The target is a rhodanese-like domain-containing protein from a Sphingobacteriaceae bacterium.

Target sequence: MKNRNGMLMLTVAFSLILLSNCQSQTNNKQEVEPQKNEIMKNKEIIVDVRSPEEWEFDGHADCSVNYPLDEIQDKVEDLKKYDHIVLVCRSGNRAGVAKRILEQAGLKNVENKGPWQNAVCPN

Starting nanobody (VHH) sequence: EVQLVESGGGLVQAGGSLRLFCAASGFNVRDEIMAWLRQAPGKRREWVALIYPDGSLWYADSVKDRFTISRDNAKNTVSLQMNSLKPEDTAIYFCARIDSGDFLLWGQGTQVTVSS

Co-folded model of the target and the binder:
């Protein structure tokens, strides 16, 4: 149980989304510096603070994680690994509250993108 | 019609206490995430405290242990008890509702002024 919660989150956080999904050919469609893409803060996370039902049944960005607003404080340590946190919900109000909570906890570059449809998944 | 009306603001000396009230109509405060925000002169509006339908609470660190949000379901009100007030607590305080549709409803606010 504990290993699952902590280690999975940590592992996912470190793995590398980096390279982020773009790895298999990294940056090559534009032949832009692949290293620059790797340097460009692969540590972004998109957090959908809607309820689990909304996330599951109403659709969500494939790259998002569902941290419901009432659980967000428990996720602070996991989120500290990221350089940029994008918050989404139905229209922005819950994301706005979550942003305040996370910024108070010392997280930086926390962004409220409003509706979850505004999330942009890398690659 | 859905409305939020704040009251209880005023002038208080630093170290004093004040209790704000939010009277809600058109919905039950029990069923919604209710919140207090504040806006100091020249500053952005900030979240101060939250209360969920299940009674869960959250407070900004700046007010933690000094402020207490509560609700009275029978009177359909939400209140904010503010103790150990500081001049930096001076602001317009707004009651807010966040429903499952993500609609924010704000009251008109009540002024709290904390003198040195």
């Amino acid at each position: 149980m504990k290993n699952r919660n902590g280690m999975l989150m940590l592992t996912v956080a470190f793995s590398l989304i980096l390279l982020s999904n773009c790895q298999s050919q990294t940056n090559n469609k534009q032949e832009v510096e692949p290293q620059k893409n790797e340097i460009m803060k692969n540590k972004e996370i998109i957090v959908d603070v809607r309820s689990p039902e909304e996330w599951e049944f109403d659709g969500h960005a494939d790259c998002s994680v569902n941290y419901p607003l009432d659980e967000i404080q428990d996720k602070v340590e996991d989120l500290k690994k990221y350089d940029h946190i994008v918050l989404v919900c139905r229209s922005g109000n819950r994301a706005g509250v979550a942003k305040r909570i996370l910024e108070q906890a010392g997280l930086k570059n926390v962004e409220n993108k409003g509706p979850w449809q505004n999330a942009v998944c890398p690659n | 019609e859905v409305q939020l009306v704040e009251s209880g603001g005023g002038l208080v000396q630093a170290g004093g206490s004040l209790r704000l009230f939010c009277a809600a109509s058109g919905f039950n405060v029990r069923d919604e995430i209710m919140a207090w925000l504040r806006q100091a002169p020249g500053k952005r509006r900030e979240w101060v405290a939250l209360i969920y339908p299940d009674g869960s609470l959250w407070y900004a660190d700046s007010v933690k242990d000094r402020f207490t949000i509560s609700r009275d379901n029978a009177k359909n009100t939400v209140s904010l008890q503010m103790n150990s007030l500081k001049p930096e607590d001076t602001a317009i305080y707004f009651c807010a509702r966040i429903d499952s549709g993500d609609f924010l409803l704000w009251g008109q606010g009540t002024q709290v002024t904390v003198s040195s």

All structures and binding effects here are model predictions, and experiments might show something different.

## Mutant 1

The starting nanobody, numbered sequentially along its chain, is our first reference. It receives Y52F in CDR2 and G101I and F103L in CDR3. It has no reliable placement on the target, so the old residues have no assignable contacts. There is reason to expect that these replacements make binding neither stronger nor weaker. The mutant cannot be placed either, and the reference stays.

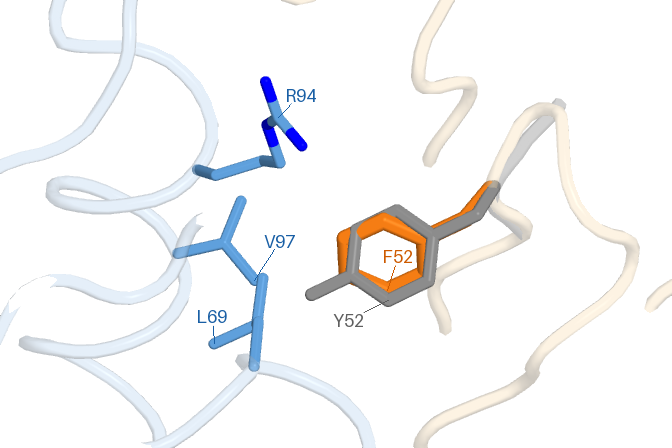
Y52F near target Leu69, Arg94 and Val97, with the old side chain gray, the new one orange and target residues blue. The close-ups each come from a single predicted structure, whose polar contacts are dashed; the discussion ignores those that don't recur across predictions.

## Mutant 2

Next come M34N in CDR1 and Y52F and W58F in CDR2, again with no known contacts to lose. Swap them in and the nanobody is predicted to bind much like the reference. Its position remains uncertain, and none is kept.

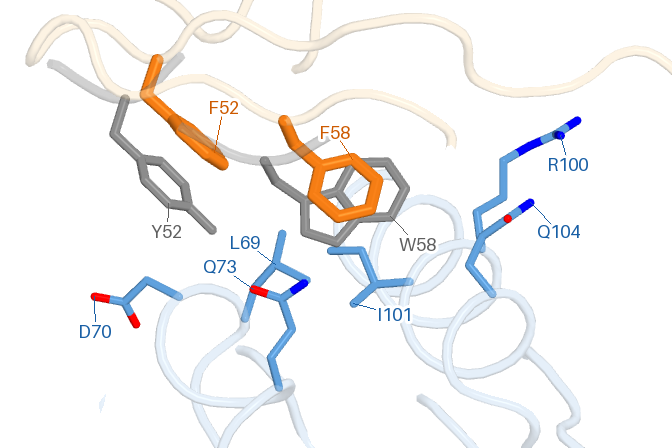
W58F and Y52F with target Leu69, Asp70, Gln73, Arg100, Ile101 and Gln104.

## Mutant 3

Y52F alone removes the hydroxyl from binder Tyr52, whose partners are undefined. Checked in silico, it looks like a wash. There is still no dependable complex to interpret, and the starting design remains the reference.

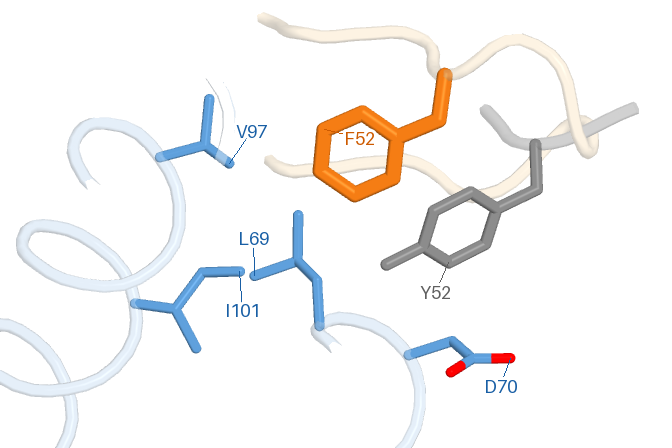
Y52F with target Leu69, Asp70, Val97 and Ile101.

## Mutant 4

S56K and L57I in CDR2 and S100R in CDR3 replace residues with no established contacts. There is reason to expect much stronger binding, and this mutant becomes the reference.

A defined complex now appears. Binder Lys56 rests against target Asp70, Ile57 grazes target Gln73, and binder Arg100 lightly touches target Glu54 and Arg94. The added positive charges plausibly suit the acidic target residues nearby, though no single replacement can take the credit.

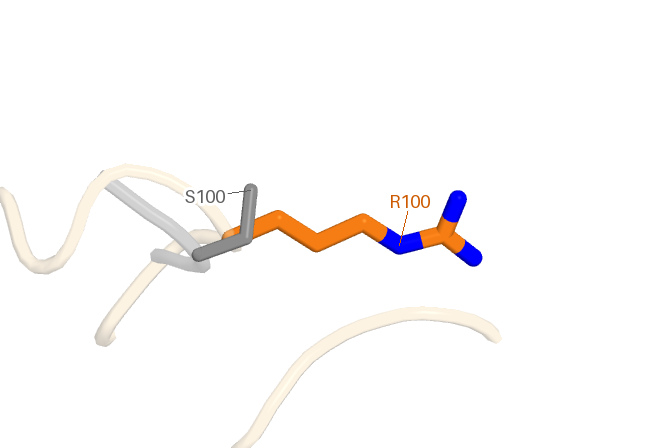
S100R, with no target residue near enough to be drawn.

## Mutant 5

This mutant combines Y52W, G101Y and D102L. In the reference, binder Tyr52 lies against target Leu69 and Asp70, and Gly101 brushes target Arg90. Binder Asp102 nestles against target Arg90, Asn93 and Arg94. It hydrogen-bonds to the target backbone from Ser91 through Arg94 and to the Ser91 side chain, forms a salt bridge with Arg94, and bonds to Asn93 through its own backbone.

With these swapped in, predicted binding ends up far weaker, and the nanobody has no clear placement. Leucine cannot reproduce the carboxylate's bonds, a likely cause, although the two bulkier aromatics may contribute.

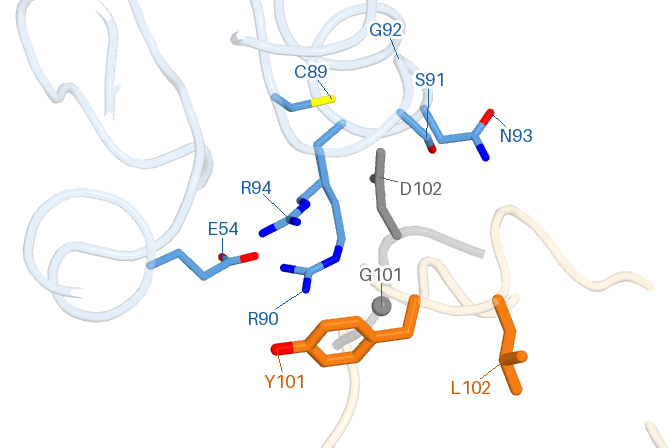
D102L and G101Y with target Glu54 and Cys89 through Arg94.

## Mutant 6

The replacements are D54R, W58Q and D102E. Binder Asp54 sits near the like charge of target Asp70, Trp58 lies against target Gln73, Arg100, Ile101 and Gln104, and Asp102 holds target residues 90 to 94. In silico, this looks like a large downgrade.

The nanobody docks differently. Its Gln58 meets target Asp70 and hydrogen-bonds to target Gln73, while its Arg54 and Glu102 find no lasting partner. Glutamate may be too long for the aspartate's site, but the loss of tryptophan confounds that reading.

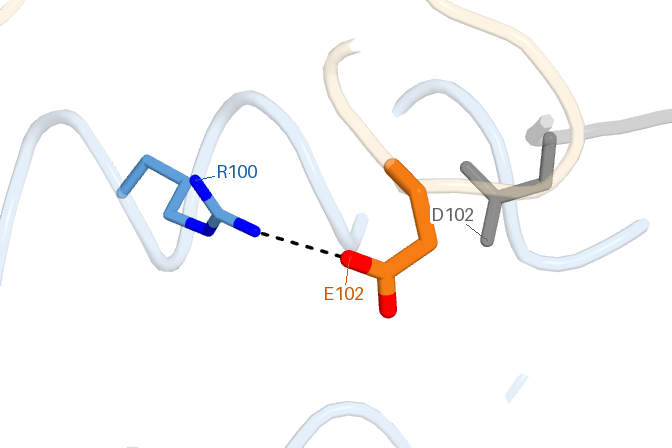
D102E with target Arg100.

## Mutant 7

D102H changes only the binder aspartate that bonds to target Ser91 through Arg94. We can expect it to make binding much weaker. No reliable complex remains, probably because a bulkier, mostly neutral ring cannot stand in for a compact anion among backbone NH groups and beside an arginine.

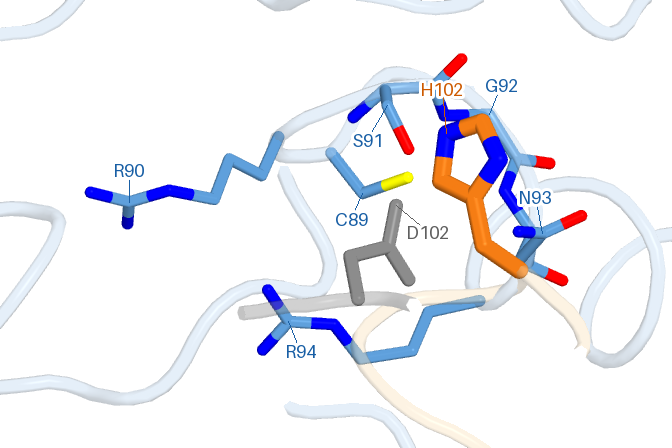
D102H with target Cys89 through Arg94.

## Mutant 8

D54N, D102S and L104F come together. Binder Asp54 neighbours target Asp70, Asp102 makes its hydrogen-bond network, and Leu104 just reaches target Asn93. Make these swaps and the modelled nanobody ends up a far weaker binder.

Its position shifts. Binder Asn54 skims target Asp70, Phe104 presses on target Asn93, and the backbone of binder Arg100 gains a hydrogen bond to target Arg94. Binder Ser102 only brushes target Ser91 and Asn93, so the gains apparently fail to repay the lost network.

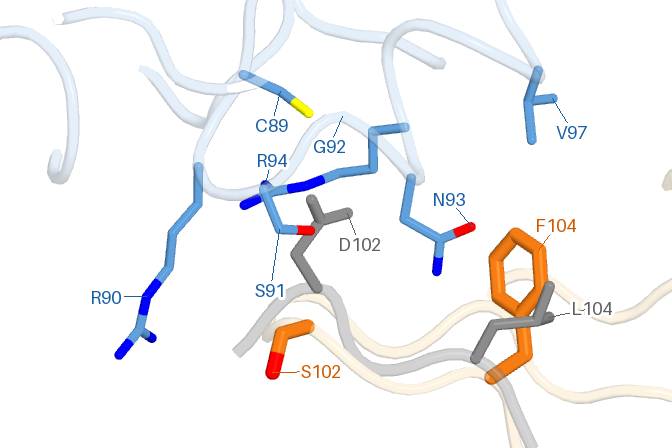
D102S and L104F with target Cys89 through Arg94 and Val97.

## Mutant 9

D102N puts an amide in place of the binder carboxylate that pairs with target Arg94 and the adjoining backbone. The computed result looks like a major downgrade, with no dependable placement. Asparagine keeps nearly the same shape but loses the charge and trades a hydrogen-bond acceptor for a donor. This suggests that the site needs the carboxylate itself.

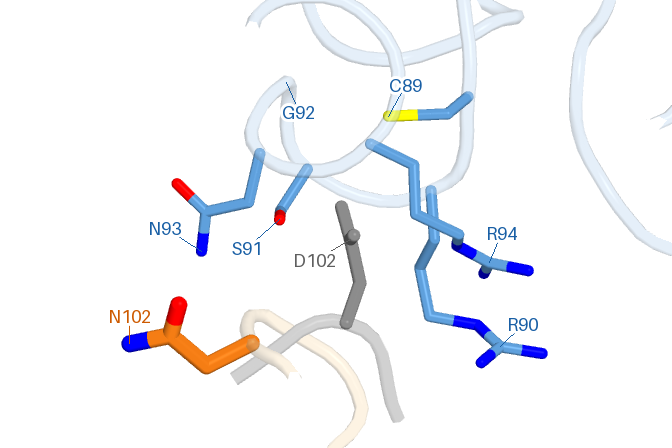
D102N with target Cys89 through Arg94.

## Mutant 10

Consider K56S, R100E and G101D. Binder Lys56 contacts target Asp70, binder Arg100 grazes target Glu54 and Arg94, and Gly101 grazes target Arg90. There is reason to expect far weaker binding from this set. The complex becomes uncertain. Removing two positive charges and adding two negative ones may set the binder against the target's acidic residues, though the effects cannot be separated.

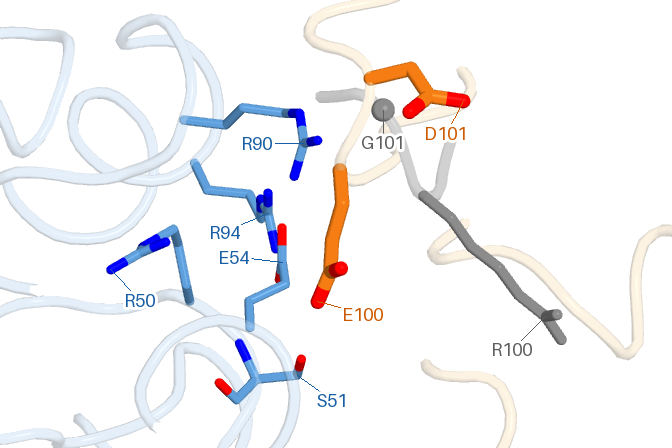
G101D and R100E with target Arg50, Ser51, Glu54, Arg90 and Arg94.

## Mutant 11

Y52F is now made on mutant 4, where binder Tyr52 rests on target Leu69 and Asp70. Swap it in and the nanobody is predicted to bind much more strongly. This mutant becomes the reference.

Phe52 keeps the same partners, and binder Leu104 settles against target Asn93. In this complex, binder Lys56 hydrogen-bonds to the backbone of target Asp70 and forms a salt bridge with target Asp74. Dropping the hydroxyl may spare the cost of burying a polar group beside leucine. The same replacement made no apparent difference in mutant 3, so its value seems to depend on an interface already being in place.

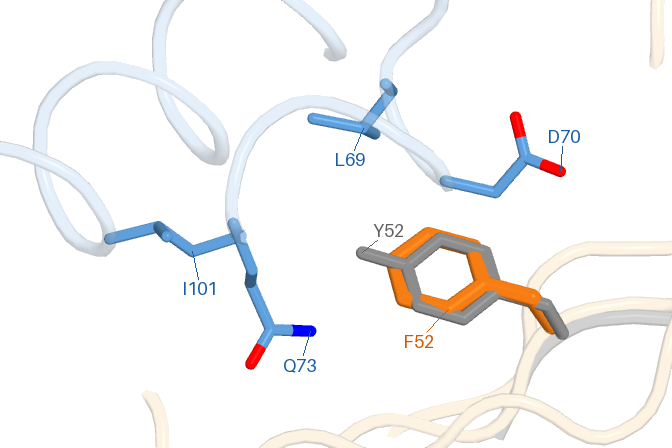
Y52F with target Leu69, Asp70, Gln73 and Ile101.

## Mutant 12

W58F shrinks the binder ring that lies across target Gln73, Arg100, Ile101 and Gln104. Checked in silico, it looks like a steep downgrade. Phe58 retains those partners, but binder Ile33 loses its contact with target Arg94. The contacts explain little of so large a drop; perhaps the broader indole fills the surface better and steadies the whole nanobody.

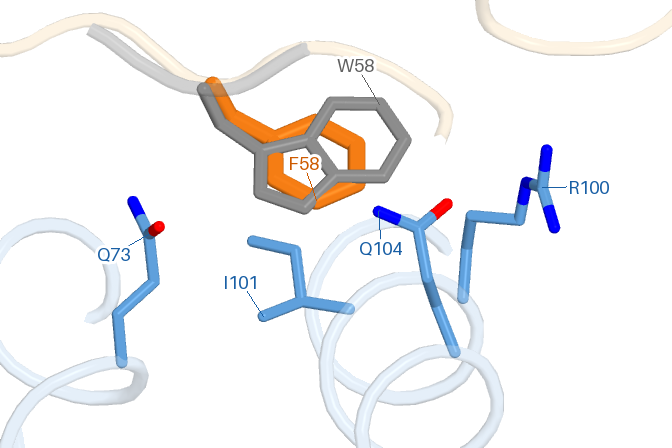
W58F with target Gln73, Arg100, Ile101 and Gln104.

## Mutant 13

Here the replacements are I33E, K56Y and D102W. Binder Ile33 leans on target Arg94, Lys56 bonds to target Asp70 and Asp74, and Asp102 grips target residues 90 to 94. The expectation is much weaker binding. No trustworthy complex emerges. Given mutants 7 and 9, losing Asp102 could be enough, which leaves the other two replacements hard to judge.

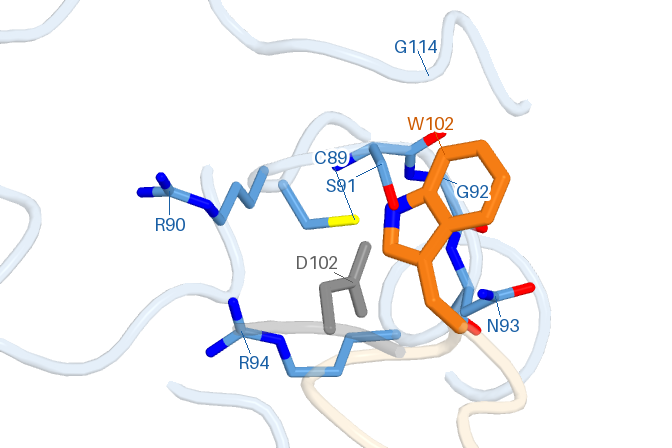
D102W with target Cys89 through Arg94 and Gly114.

## Mutant 14

D54Y removes the binder's negative charge beside target Asp70. With it swapped in, the nanobody is predicted to bind about as well as the reference, which stays unchanged. Tyr54 makes no persistent target contact. Any repulsion from Asp54 is presumably mild, and the ring finds nothing to add.

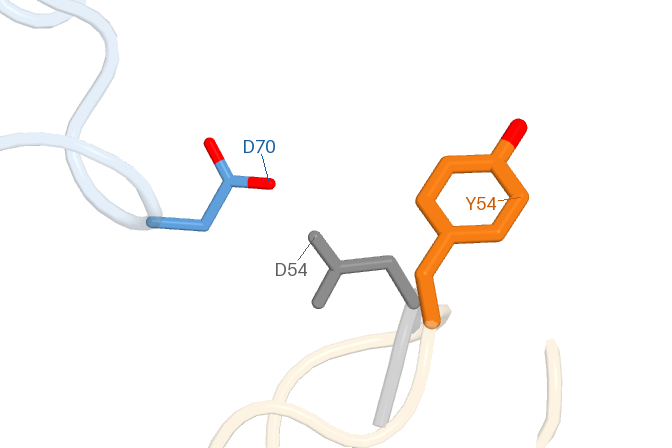
D54Y with target Asp70.

## Mutant 15

K56A, W58Y and R100I alter the binder lysine paired with target Asp74, the tryptophan spanning the target's helical surface, and the arginine near target Glu54. In silico, the combination looks like a severe downgrade. The nanobody can no longer be placed with confidence. A smaller ring at 58 was already costly in mutant 12, and losing both positive charges may add to that.

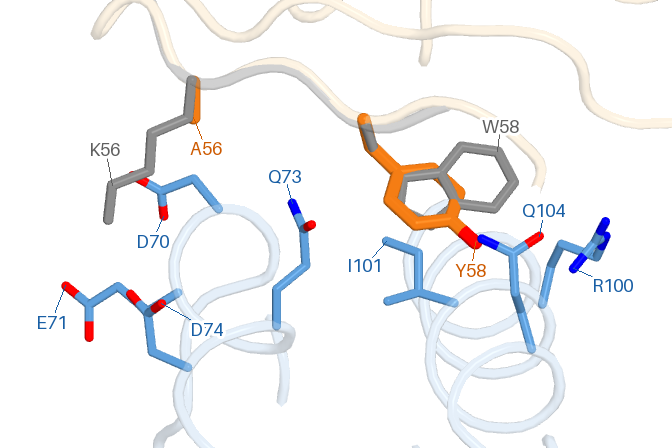
W58Y and K56A with target Asp70, Gln73, Asp74, Arg100, Ile101 and Gln104.

## Mutant 16

K56G, R100T and D102F replace three charged binder residues: Lys56 at target Asp70 and Asp74, Arg100 near target Glu54 and Arg94, and Asp102 at target residues 90 to 94. There is reason to expect that they weaken binding greatly. No settled arrangement is found, plausibly because neither glycine nor phenylalanine can keep its predecessor's salt bridge.

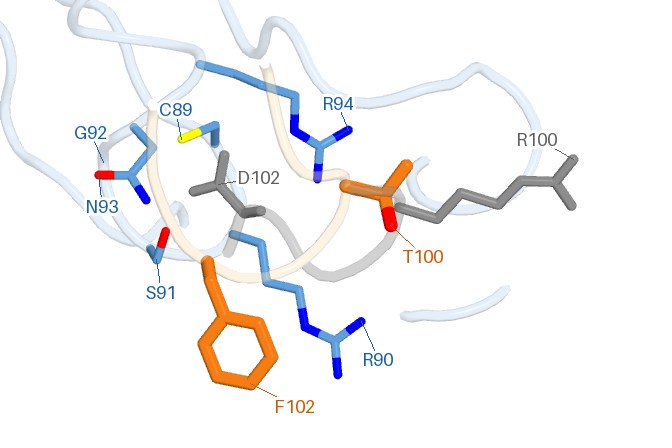
D102F and R100T with target Cys89 through Arg94.

## Mutant 17

This mutant carries I33E, F52A and D102Q. Binder Ile33 and Asp102 both meet target Arg94, while Phe52 covers target Leu69 and Asp70. Put these in and the computed binding ends up far weaker, with no clear docking position. The likely cost is a combined loss of nonpolar packing and the carboxylate, in unknown proportions.

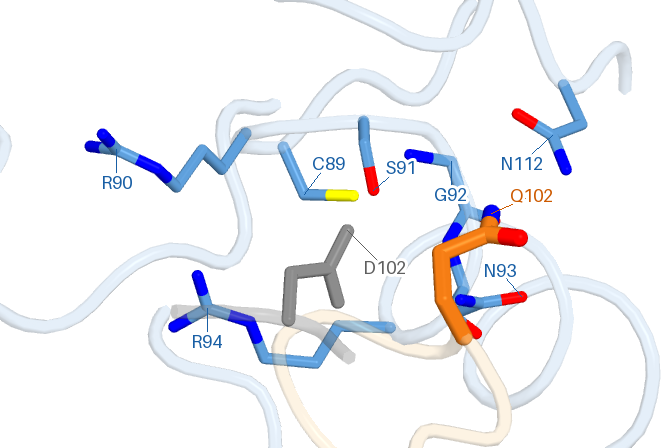
D102Q with target Cys89 through Arg94 and Asn112.

## Mutant 18

R100I, G101N and L104M flank binder Asp102. Binder Arg100 lightly touches target Glu54 and Arg94, Gly101 skims target Arg90 and Arg94, and Leu104 rests on target Asn93. Checked computationally, this looks like a large downgrade. Placement becomes unreliable even though Asp102 is present. Its neighbours may shape the loop that presents it, with glycine perhaps allowing a turn that other residues resist.

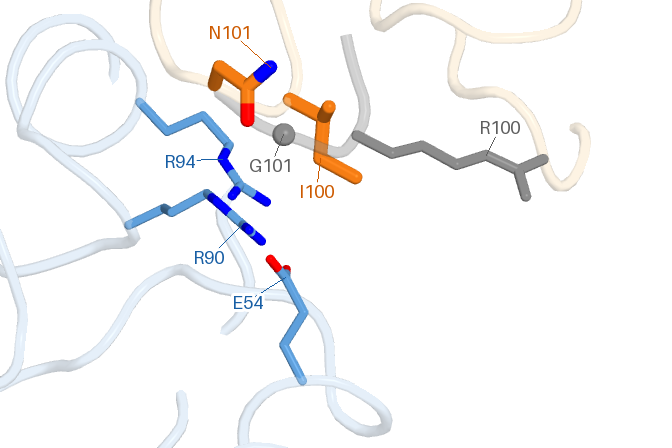
R100I and G101N with target Glu54, Arg90 and Arg94.

## Mutant 19

F52L exchanges the binder ring on target Leu69 and Asp70 for a branched aliphatic side chain. We have reason to expect much weaker binding.

Leu52 only grazes target Val97. Binder Ile98 gains contact with target Asn93, and the Asp102 backbone gains a hydrogen bond to target Ser91. However, binder Ile33 leaves target Arg94, binder Trp47 leaves target Val97, and Lys56 loses its salt bridge to target Asp74. Hydrophobicity alone seems insufficient; the flat ring probably keeps the surrounding contacts aligned.

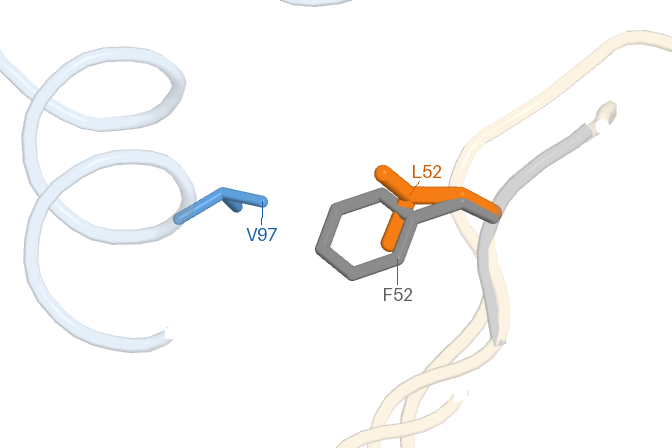
F52L with target Val97.

## What the target wants

The best design overall is mutant 11, which carries Y52F, S56K, L57I and S100R. It has a confidently modelled interface and is predicted to bind far better than the start.

Final sequence: EVQLVESGGGLVQAGGSLRLFCAASGFNVRDEIMAWLRQAPGKRREWVALIFPDGKIWYADSVKDRFTISRDNAKNTVSLQMNSLKPEDTAIYFCARIDRGDFLLWGQGTQVTVSS

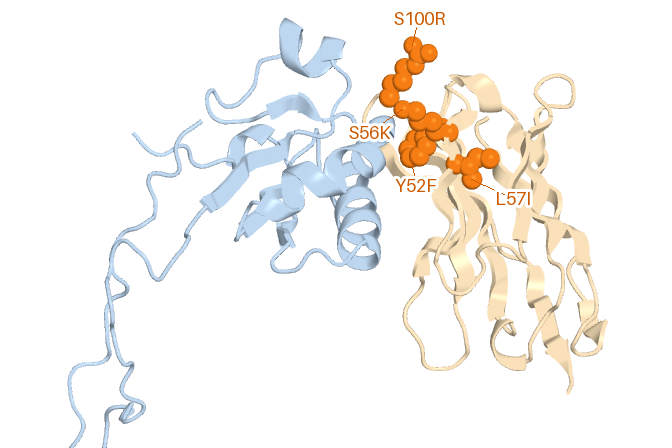
The whole final complex, with the target pale blue, the binder pale orange and side chains that differ from the start as orange spheres.

The predictions favor aspartate at binder position 102, where a short carboxylate meets target Ser91 through Arg94 as a loop enters a helix. Histidine and asparagine each fare far worse alone, as does every combination that removes this aspartate. Binder Ile33 and Ile98 support the site against target Arg94, and Leu104 against target Asn93.

On the target's helices, the predictions favor two particular aromatics: phenylalanine at binder 52, over tyrosine or leucine, against target Leu69 and Asp70, and tryptophan at 58, over phenylalanine, across target Gln73, Arg100, Ile101 and Gln104. Binder Trp47 and Leu50 cover target Val97, while binder Tyr59 and Asp61 hydrogen-bond to target Gln104, though none of these four was varied.

Lysine at binder 56, facing target Asp70 and Asp74, also appears favored, as do binder Arg100 and Gly101, but that evidence comes only from combined replacements. Binder position 54 accepts tyrosine without apparent gain. The predictions argue against removing the carboxylate at 102, giving up the ring at 52 or shrinking the one at 58, and, less certainly, stripping the positive charges from 56 and 100.